Engineer: The target is a ParB-like nuclease domain-containing protein from Nitrobacteraceae: MITVADIQKDLPDWPAGVIEPWLIEFANDPGMGWPPPEPYGNHRWGRLLGQRPISWWRDVTWTLEKTDCGIDGLTPKAKADVMDIRKEMEGGKPDPTTKRRWDNLFRYVLNDGSFPVSPVVMRRPEGLSPIDGTHRLAVLSGLRLLPEAAFAAKKLAKPSNEQDVWMGKHKDRELPCAP

The starting design is an antibody Fv: VH: QVQLQESGPGLVKPSETLSLTCTVSGGSISKGNSYWGWIRQPPGKGLEWIGSILHNIFEEYNPSLKSRVTISVDTSKNQFSLKMNSMTAADTAVYYCARLRQYYRYSKDDYLEIAIDYWGQGTLVTVSS VL: QSALTQPPSVSGAPGQRVAISCTGSSADIEYIDSVHWYQQLPRTAPKLLIYGSNKRPSGVPDRFSGSQSGTSASLVITGLQPEDEADYFCQSFVYSKDAEVFGTGTKVTVL

Backbone model:
Amino acid sequence: MITVADIQKDLPDWPAGVIEPWLIEFANDPGMGWPPPEPYGNHRWGRLLGQRPISWWRDVTWTLEKTDCGIDGLTPKAKADVMDIRKEMEGGKPDPTTKRRWDNLFRYVLNDGSFPVSPVVMRRPEGLSPIDGTHRLAVLSGLRLLPEAAFAAKKLAKPSNEQDVWMGKHKDRELPCAP
Amino acid sequence: QVQLQESGPGLVKPSETLSLTCTVSGGSISKGNSYWGWIRQPPGKGLEWIGSILHNIFEEYNPSLKSRVTISVDTSKNQFSLKMNSMTAADTAVYYCARLRQYYRYSKDDYLEIAIDYWGQGTLVTVSS
Amino acid sequence: QSALTQPPSVSGAPGQRVAISCTGSSADIEYIDSVHWYQQLPRTAPKLLIYGSNKRPSGVPDRFSGSQSGTSASLVITGLQPEDEADYFCQSFVYSKDAEVFGTGTKVTVL
Repeated sequence: MITVADIQKDLPDWPAGVIEPWLIEFANDPGMGWPPPEPYGNHRWGRLLGQRPISWWRDVTWTLEKTDCGIDGLTPKAKADVMDIRKEMEGGKPDPTTKRRWDNLFRYVLNDGSFPVSPVVMRRPEGLSPIDGTHRLAVLSGLRLLPEAAFAAKKLAKPSNEQDVWMGKHKDRELPCAP
Repeated sequence: QVQLQESGPGLVKPSETLSLTCTVSGGSISKGNSYWGWIRQPPGKGLEWIGSILHNIFEEYNPSLKSRVTISVDTSKNQFSLKMNSMTAADTAVYYCARLRQYYRYSKDDYLEIAIDYWGQGTLVTVSS
Repeated sequence: QSALTQPPSVSGAPGQRVAISCTGSSADIEYIDSVHWYQQLPRTAPKLLIYGSNKRPSGVPDRFSGSQSGTSASLVITGLQPEDEADYFCQSFVYSKDAEVFGTGTKVTVL
């Protein structure tokens, strides 16, 4: 079983809060493993790591930053993905396991006002780009549309667009291929 | 640390209503992202989940018991309660209150796992005439 | 009858390895969530041992490990100790039951 410590051998300055939610589950998927094969070729790690080698990712610094996660600040692709997720969960017929996962996340953010785990993101010229966290952003978007009265009835505050994220910055200001 | 203490009658007559209360210390029922729940264990047998509540947000009950079970919260006393109607001898069990913690598993699917991380000591409830 | 079946008992000598299975029925092929494990020492409340199929809470020794493949899960105890003599229950959300379900329970005996 691949652990955070195993990945930190190759990415020593990376926080557990970035590695665990993003990389661990993929590393433990069948046919994946750690470290990724380089060059990637058609290996699944290539797409997941934005076609950048581990040595490139080693030069990324992660900071936990409070950031505007509102839908209008996302890249056009991320905004489209958020809208597609919401369309399925709010008006579609998702299978029961998917619906239960969405409902549990929705209730968590409704109750806490924050994400259970901070998204992993980078800033692109066209907006905020989630590497990990698109469903969390979709839940926030949906909650932001509810009237204040819905929150007041539960003695809750409407969750803020300002949320903690893991913001990645490459030393040379380079970016991975867009997800 | 969170501590849970059950209180209520140890003996209930058939057809009557069981009322149990769980007092929570070291944590808040109305704040945080924990569910609060009830589980029972008939003597010498296995465990049965009765239901759970995320205060003022969501209640979930075992479908086999749902018609006669209610869980409620008193935030001023930091307590939650179980009412179970129409008790029978088959309902004789040790009743546990519990905290169910949410654990994040998969960021891609945002999979929140819910497991019981604290149990009360349990209280035996006997249903007998 | 529980939707999660465990062997009624397993036994081993101190230092040995024991494994406990937790299996959903074929009628539950629509799946279960991650499996959690609880240890219940004699005359005490249960205690969380493994969550999320394979994760140990703080304070649980690393001789306890869990795994899951679909509706089948396993708890393994290596280096069996006398204090491991207890009842062990798996638990998961079972979609066909729309409920949290505990397994039938396994008594571990240390010889």

How does it sit on the target?

Analyst: The structures are computed, and every effect on binding is an estimate that no experiment has tested. Numbering runs sequentially along each chain.

The Fv lies along a target helix. At one end, heavy E60, light D33 and light E100 form salt bridges with target R100, while light F93 and Y95 rest against it. Midway, heavy L112 nestles among target N104, L105, Y108 and P116. Farther along, heavy N33 hydrogen-bonds to target N111 and D112, and heavy I57 covers target R107, L110, N111 and L156.

Engineer: What do heavy L100F and Y111E do in CDR-H3?

Analyst: Predicted affinity is essentially unchanged, so the parent sequence stays. Heavy E111 keeps the tyrosine's packing against target R101 and adds a salt bridge, without evident net benefit. Neither residue at heavy position 100 steadily touches the target.

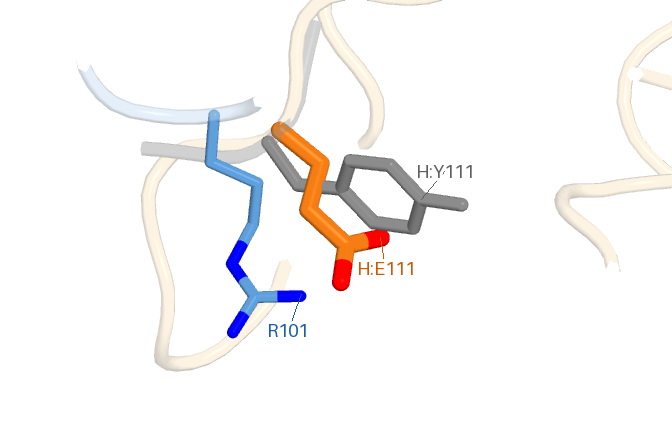
Heavy Y111E beside target R101, with the old side chain gray, the new one orange and target residues blue. The close-ups each come from a single predicted structure, whose polar contacts are dashed; the text follows the consensus of the predictions, so the two can differ.

Engineer: And heavy N33W, F58W and E60Q with light Y95V?

Analyst: This mutant is computed to be strongly unfavorable and is dropped. No reliable pose emerges, so its contacts are unknown. The original residues hydrogen-bond to target N111 and D112, lean on R107 and engage R100. Disturbing several anchors together may be the problem.

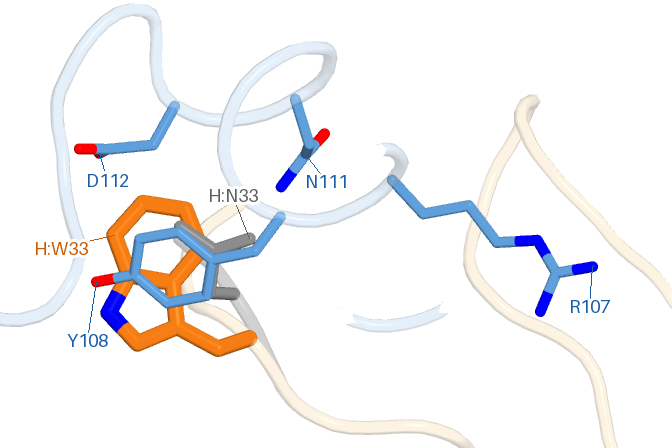
Heavy N33W with target R107, Y108, N111 and D112.

Engineer: What about heavy K108N, D109S and I114K with light D33E?

Analyst: Predicted affinity rises, and this becomes the parent sequence. Light E33 keeps the salt bridge to target R100 and adds packing, plausibly through its longer reach. Heavy N108 still touches target F26, and new hydrogen bonds join heavy N33, H55 and L112 to target Y108, N111 and N104, respectively. However, heavy S109 gives up a salt bridge to target R101, and heavy K114 brings positive charge near target R100, so not every substitution necessarily helps.

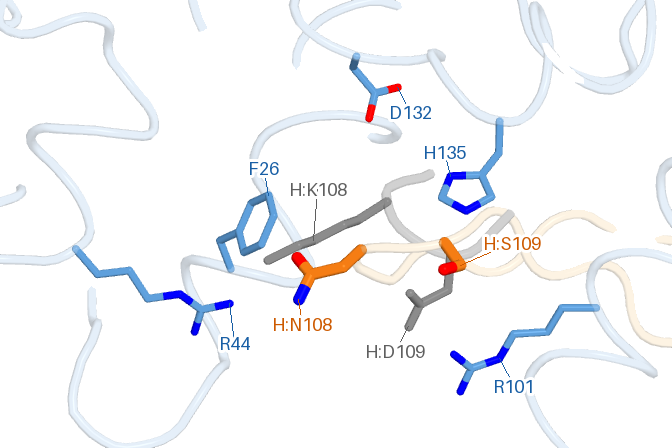
Heavy K108N and D109S with target F26, R101 and H135.

Engineer: How do heavy Y104T and K114D fare?

Analyst: They are predicted to diminish binding and are not kept. The aspartate removes the like-charge pairing with target R100 but finds no steady partner. Heavy Y104 lies against target P116 and V117, whereas the smaller threonine only grazes V117. Heavy N108 also leaves target F26. Lost packing may outweigh the electrostatic relief.

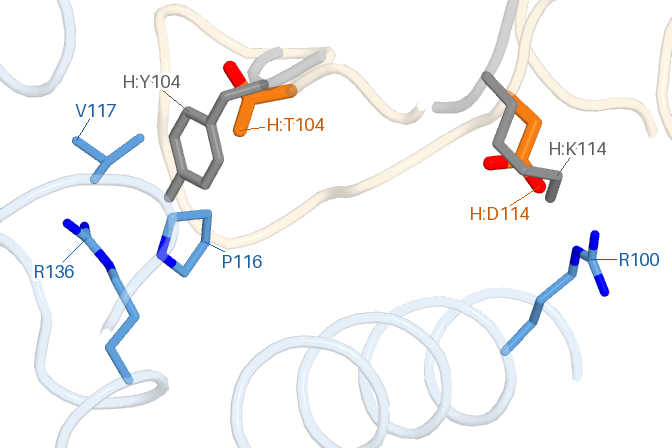
Heavy Y104T and K114D with target R100, P116, V117 and R136.

Engineer: Take heavy F58A, Y106P and Y111E with light Y95H.

Analyst: Predicted affinity holds about level, and the parent sequence stands. Heavy A58 still meets target R107, and light H95 retains target T97 and R100 while losing P96. Heavy P106 only brushes the patch around target E20 that tyrosine covers. New salt bridges, from heavy E111 to target R101 and heavy E60 to target R107, may offset such losses.

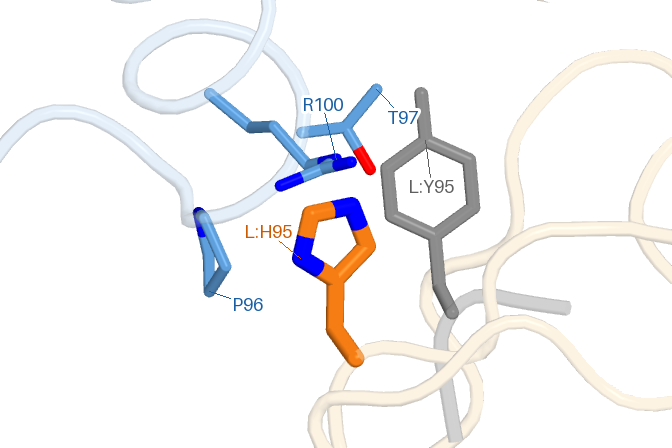
Light Y95H with target P96, T97 and R100.

Engineer: What happens with heavy N56D and I57P in CDR-H2?

Analyst: Predicted affinity falls, so both are discarded. Heavy D56 gains salt bridges to target R107 and K154, but proline abandons the isoleucine's broad packing on the helix. Heavy G32 and N33 also lose their hydrogen bonds to target N111. The added charge pairs apparently cannot replace that fit.

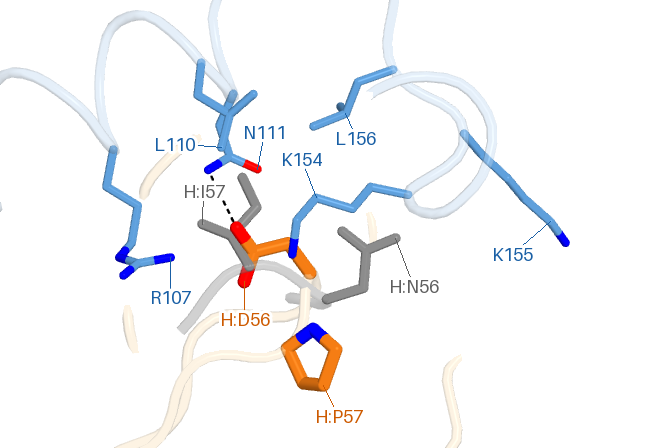
Heavy N56D and I57P with target R107, L110, N111, K154 and L156.

Engineer: And heavy H55Y with Y106P?

Analyst: The pair is predicted to boost binding and enters the parent sequence. Heavy Y55 loses the histidine's hydrogen bond to target N111. Heavy P106 keeps target E20 and trades P21, E25 and V117 for I24, while heavy N108 gains a backbone hydrogen bond to target E25. Proline may stiffen CDR-H3 usefully, but it also appears in the earlier neutral mutant, so the credit is uncertain.

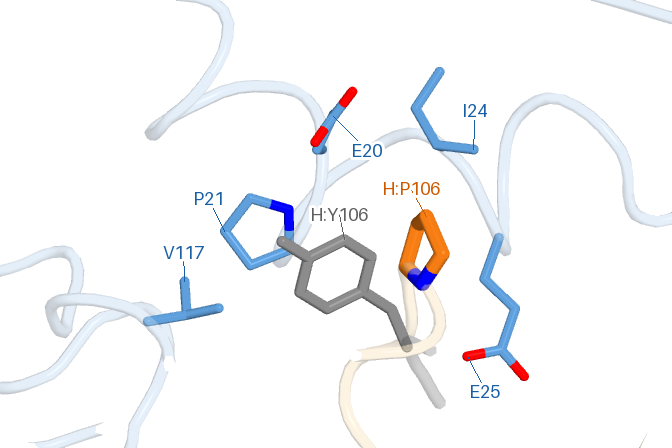
Heavy Y106P with target E20, P21, I24, E25 and V117.

Engineer: What comes of heavy N33V and light Y95W?

Analyst: That combination is computed to be unfavorable and is set aside. In CDR-H1, valine still touches target Y108 and D112, but its side chain cannot make the asparagine's hydrogen bonds. In CDR-L3, tryptophan keeps target P96 and T97 but loses R100. Either loss could matter.

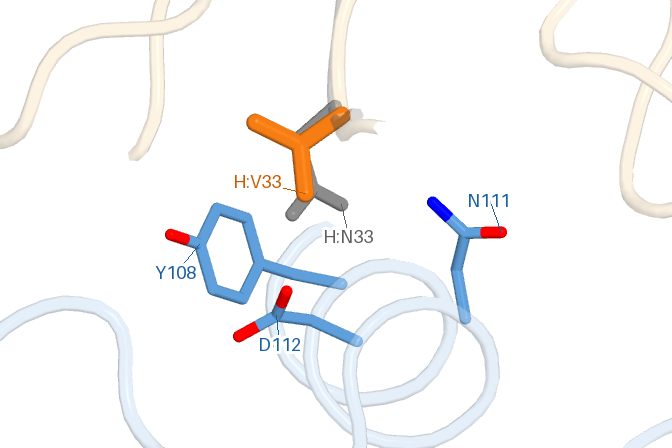
Heavy N33V with target Y108, N111 and D112.

Engineer: How about heavy F58Q and L112V?

Analyst: Predicted affinity falls, leaving the parent sequence in place. Heavy Q58 stays against target R107 and adds a hydrogen bond, and heavy V112 reaches the same residues as leucine, so the local contacts explain little. The shorter valine may fit less snugly, and heavy N33 loses its hydrogen bond to target D112.

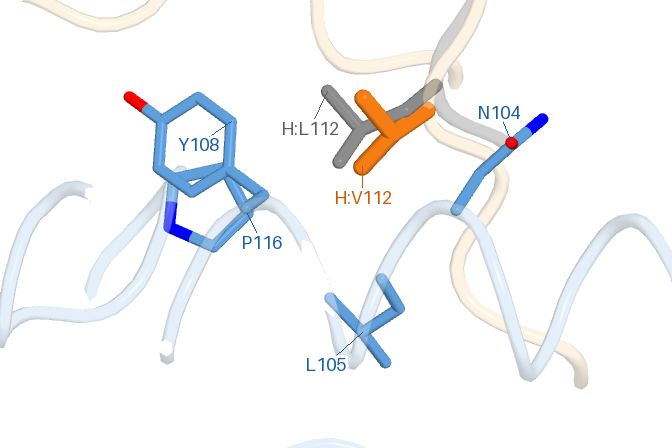
Heavy L112V with target N104, L105, Y108 and P116.

Engineer: What do heavy Y104P and light N54Y give?

Analyst: Together they are computed to be favorable, and both join the parent sequence. Heavy P104 keeps target V117 but releases P21 and P116. In CDR-L2, light Y54 settles against target M1, which asparagine scarcely reaches. Heavy L54 also gains contact with target N111, and heavy S109 with target V117. This new packing may more than repay the lost heavy-chain ring.

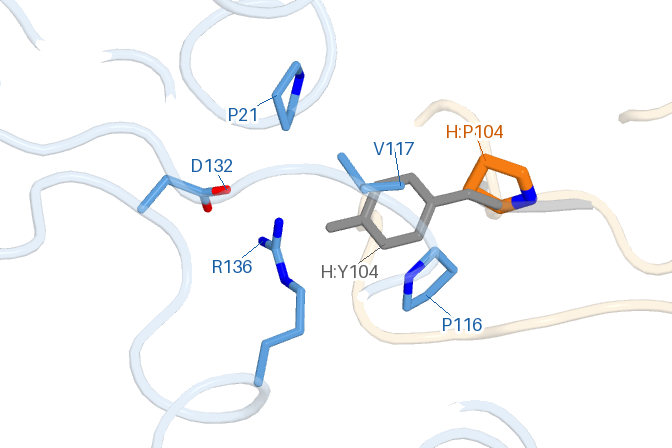
Heavy Y104P with target P21, P116 and V117.

Engineer: Consider heavy F58E and P104E.

Analyst: This mutant is predicted to diminish binding and goes no further. Heavy E58 adds a salt bridge to target R107, and heavy E104 still touches target V117, though a carboxylate probably suits that nonpolar neighbor poorly. Elsewhere, heavy N33 loses its hydrogen bond to target Y108, and heavy L54 leaves target N111.

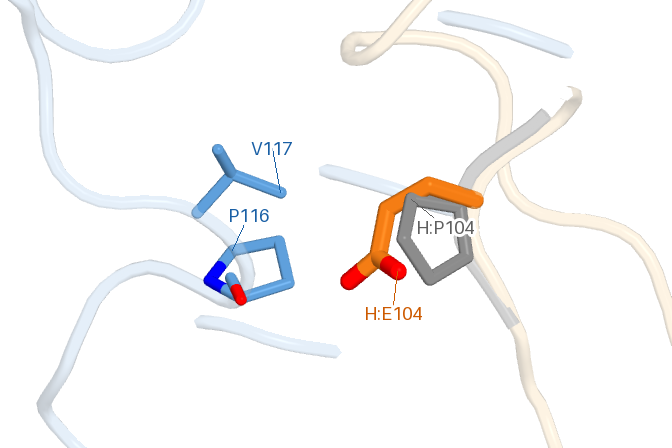
Heavy P104E with target P116 and V117.

Engineer: And heavy N56W with N108Y?

Analyst: Predicted affinity falls sharply, and neither is kept. Heavy N56 nestles against target K154, with hydrogen bonds involving each residue's backbone; tryptophan retains only the bond from its own backbone. Heavy Y108 gains packing on target E25, but heavy N33 loses its bond to target Y108. A bulky ring may fit poorly beside target K154, though its effect is not isolated.

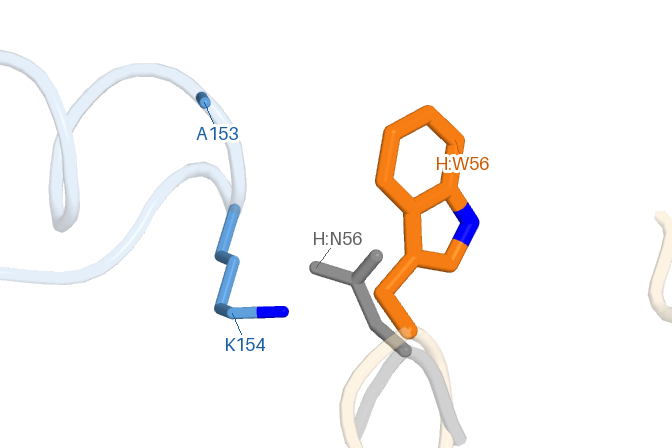
Heavy N56W with target A153 and K154.

Engineer: What about heavy L54M and Y55W with light E33Y and Y95R?

Analyst: The set is computed to be unfavorable, so the parent sequence remains. Heavy M54 keeps contact with target N111, and heavy W55 gains a hydrogen bond to it. But light Y33 cannot form the glutamate's salt bridge to target R100, and light R95 hydrogen-bonds to target T97 while leaving P96 and R100. A looser hold on that target arginine is a likely cost.

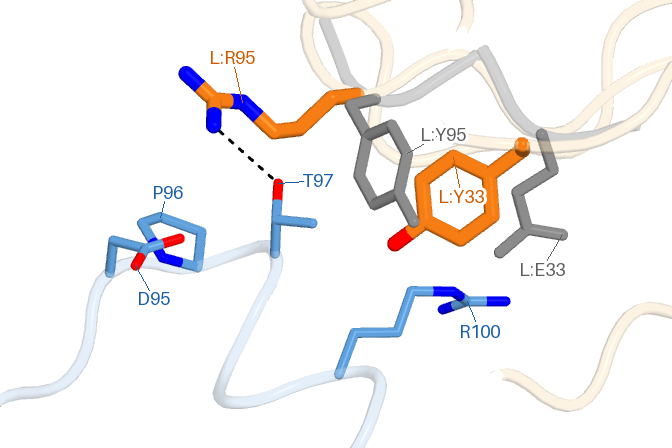
Light Y95R and E33Y with target D95, P96, T97 and R100.

Engineer: How do heavy Y35N and Y111V compare?

Analyst: They are predicted to diminish binding and are left out. Heavy N35 loses the tyrosine's faint contact with target N104 and R107, while heavy V111 still meets target R101. The cost may be indirect: heavy D110 stops packing against target R101 and H135, and heavy N33 loses its bond to target Y108.

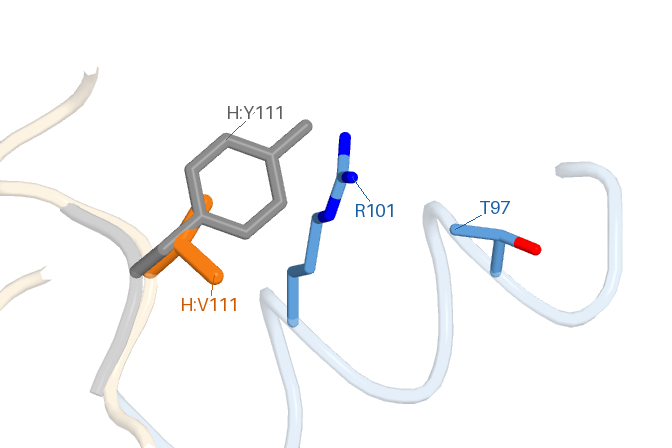
Heavy Y111V with target T97 and R101.

Engineer: Which design comes out best overall?

Analyst: The one carrying heavy H55Y, Y104P, Y106P, K108N, D109S and I114K with light D33E and N54Y. Its interface is confidently modeled, and its predicted affinity is far above the start: VH: QVQLQESGPGLVKPSETLSLTCTVSGGSISKGNSYWGWIRQPPGKGLEWIGSILYNIFEEYNPSLKSRVTISVDTSKNQFSLKMNSMTAADTAVYYCARLRQYPRPSNSDYLEKAIDYWGQGTLVTVSS VL: QSALTQPPSVSGAPGQRVAISCTGSSADIEYIESVHWYQQLPRTAPKLLIYGSYKRPSGVPDRFSGSQSGTSASLVITGLQPEDEADYFCQSFVYSKDAEVFGTGTKVTVL

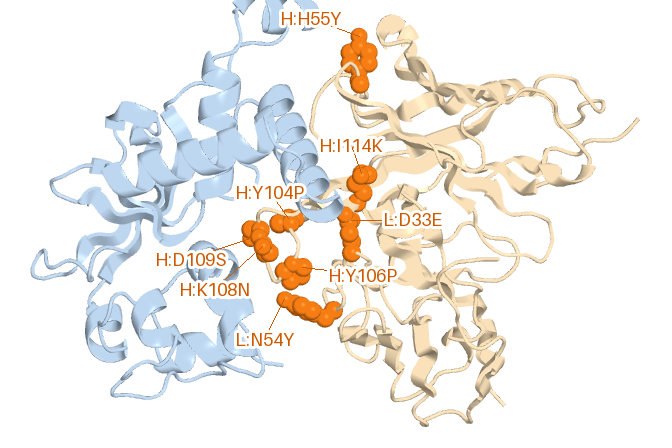
The final complex, with the target pale blue, the binder pale orange and side chains that differ from the start as orange spheres.

Engineer: So what does this target want from a binder?

Analyst: Every mutant combines substitutions, so single-position preferences are inferences. The predictions favor surrounding target R100 with acids at light 33 and 100 and rings at light 93 and 95. Along the helix, they favor leucine at heavy 112 and isoleucine at heavy 57 for nonpolar packing. Compact amides at heavy 33 and 56 supply hydrogen bonds around target N111 and K154, and an acid at heavy 110 pairs with target R136. At the edge, prolines at heavy 104 and 106 and tyrosine at light 54 accompany predicted gains.

The predictions argue against bulky rings at heavy 33 or 56, proline at heavy 57, and light-chain substitutions that release target R100. An extra salt bridge is no assurance of higher predicted affinity, especially when existing packing or the hydrogen bonds of heavy N33 are lost.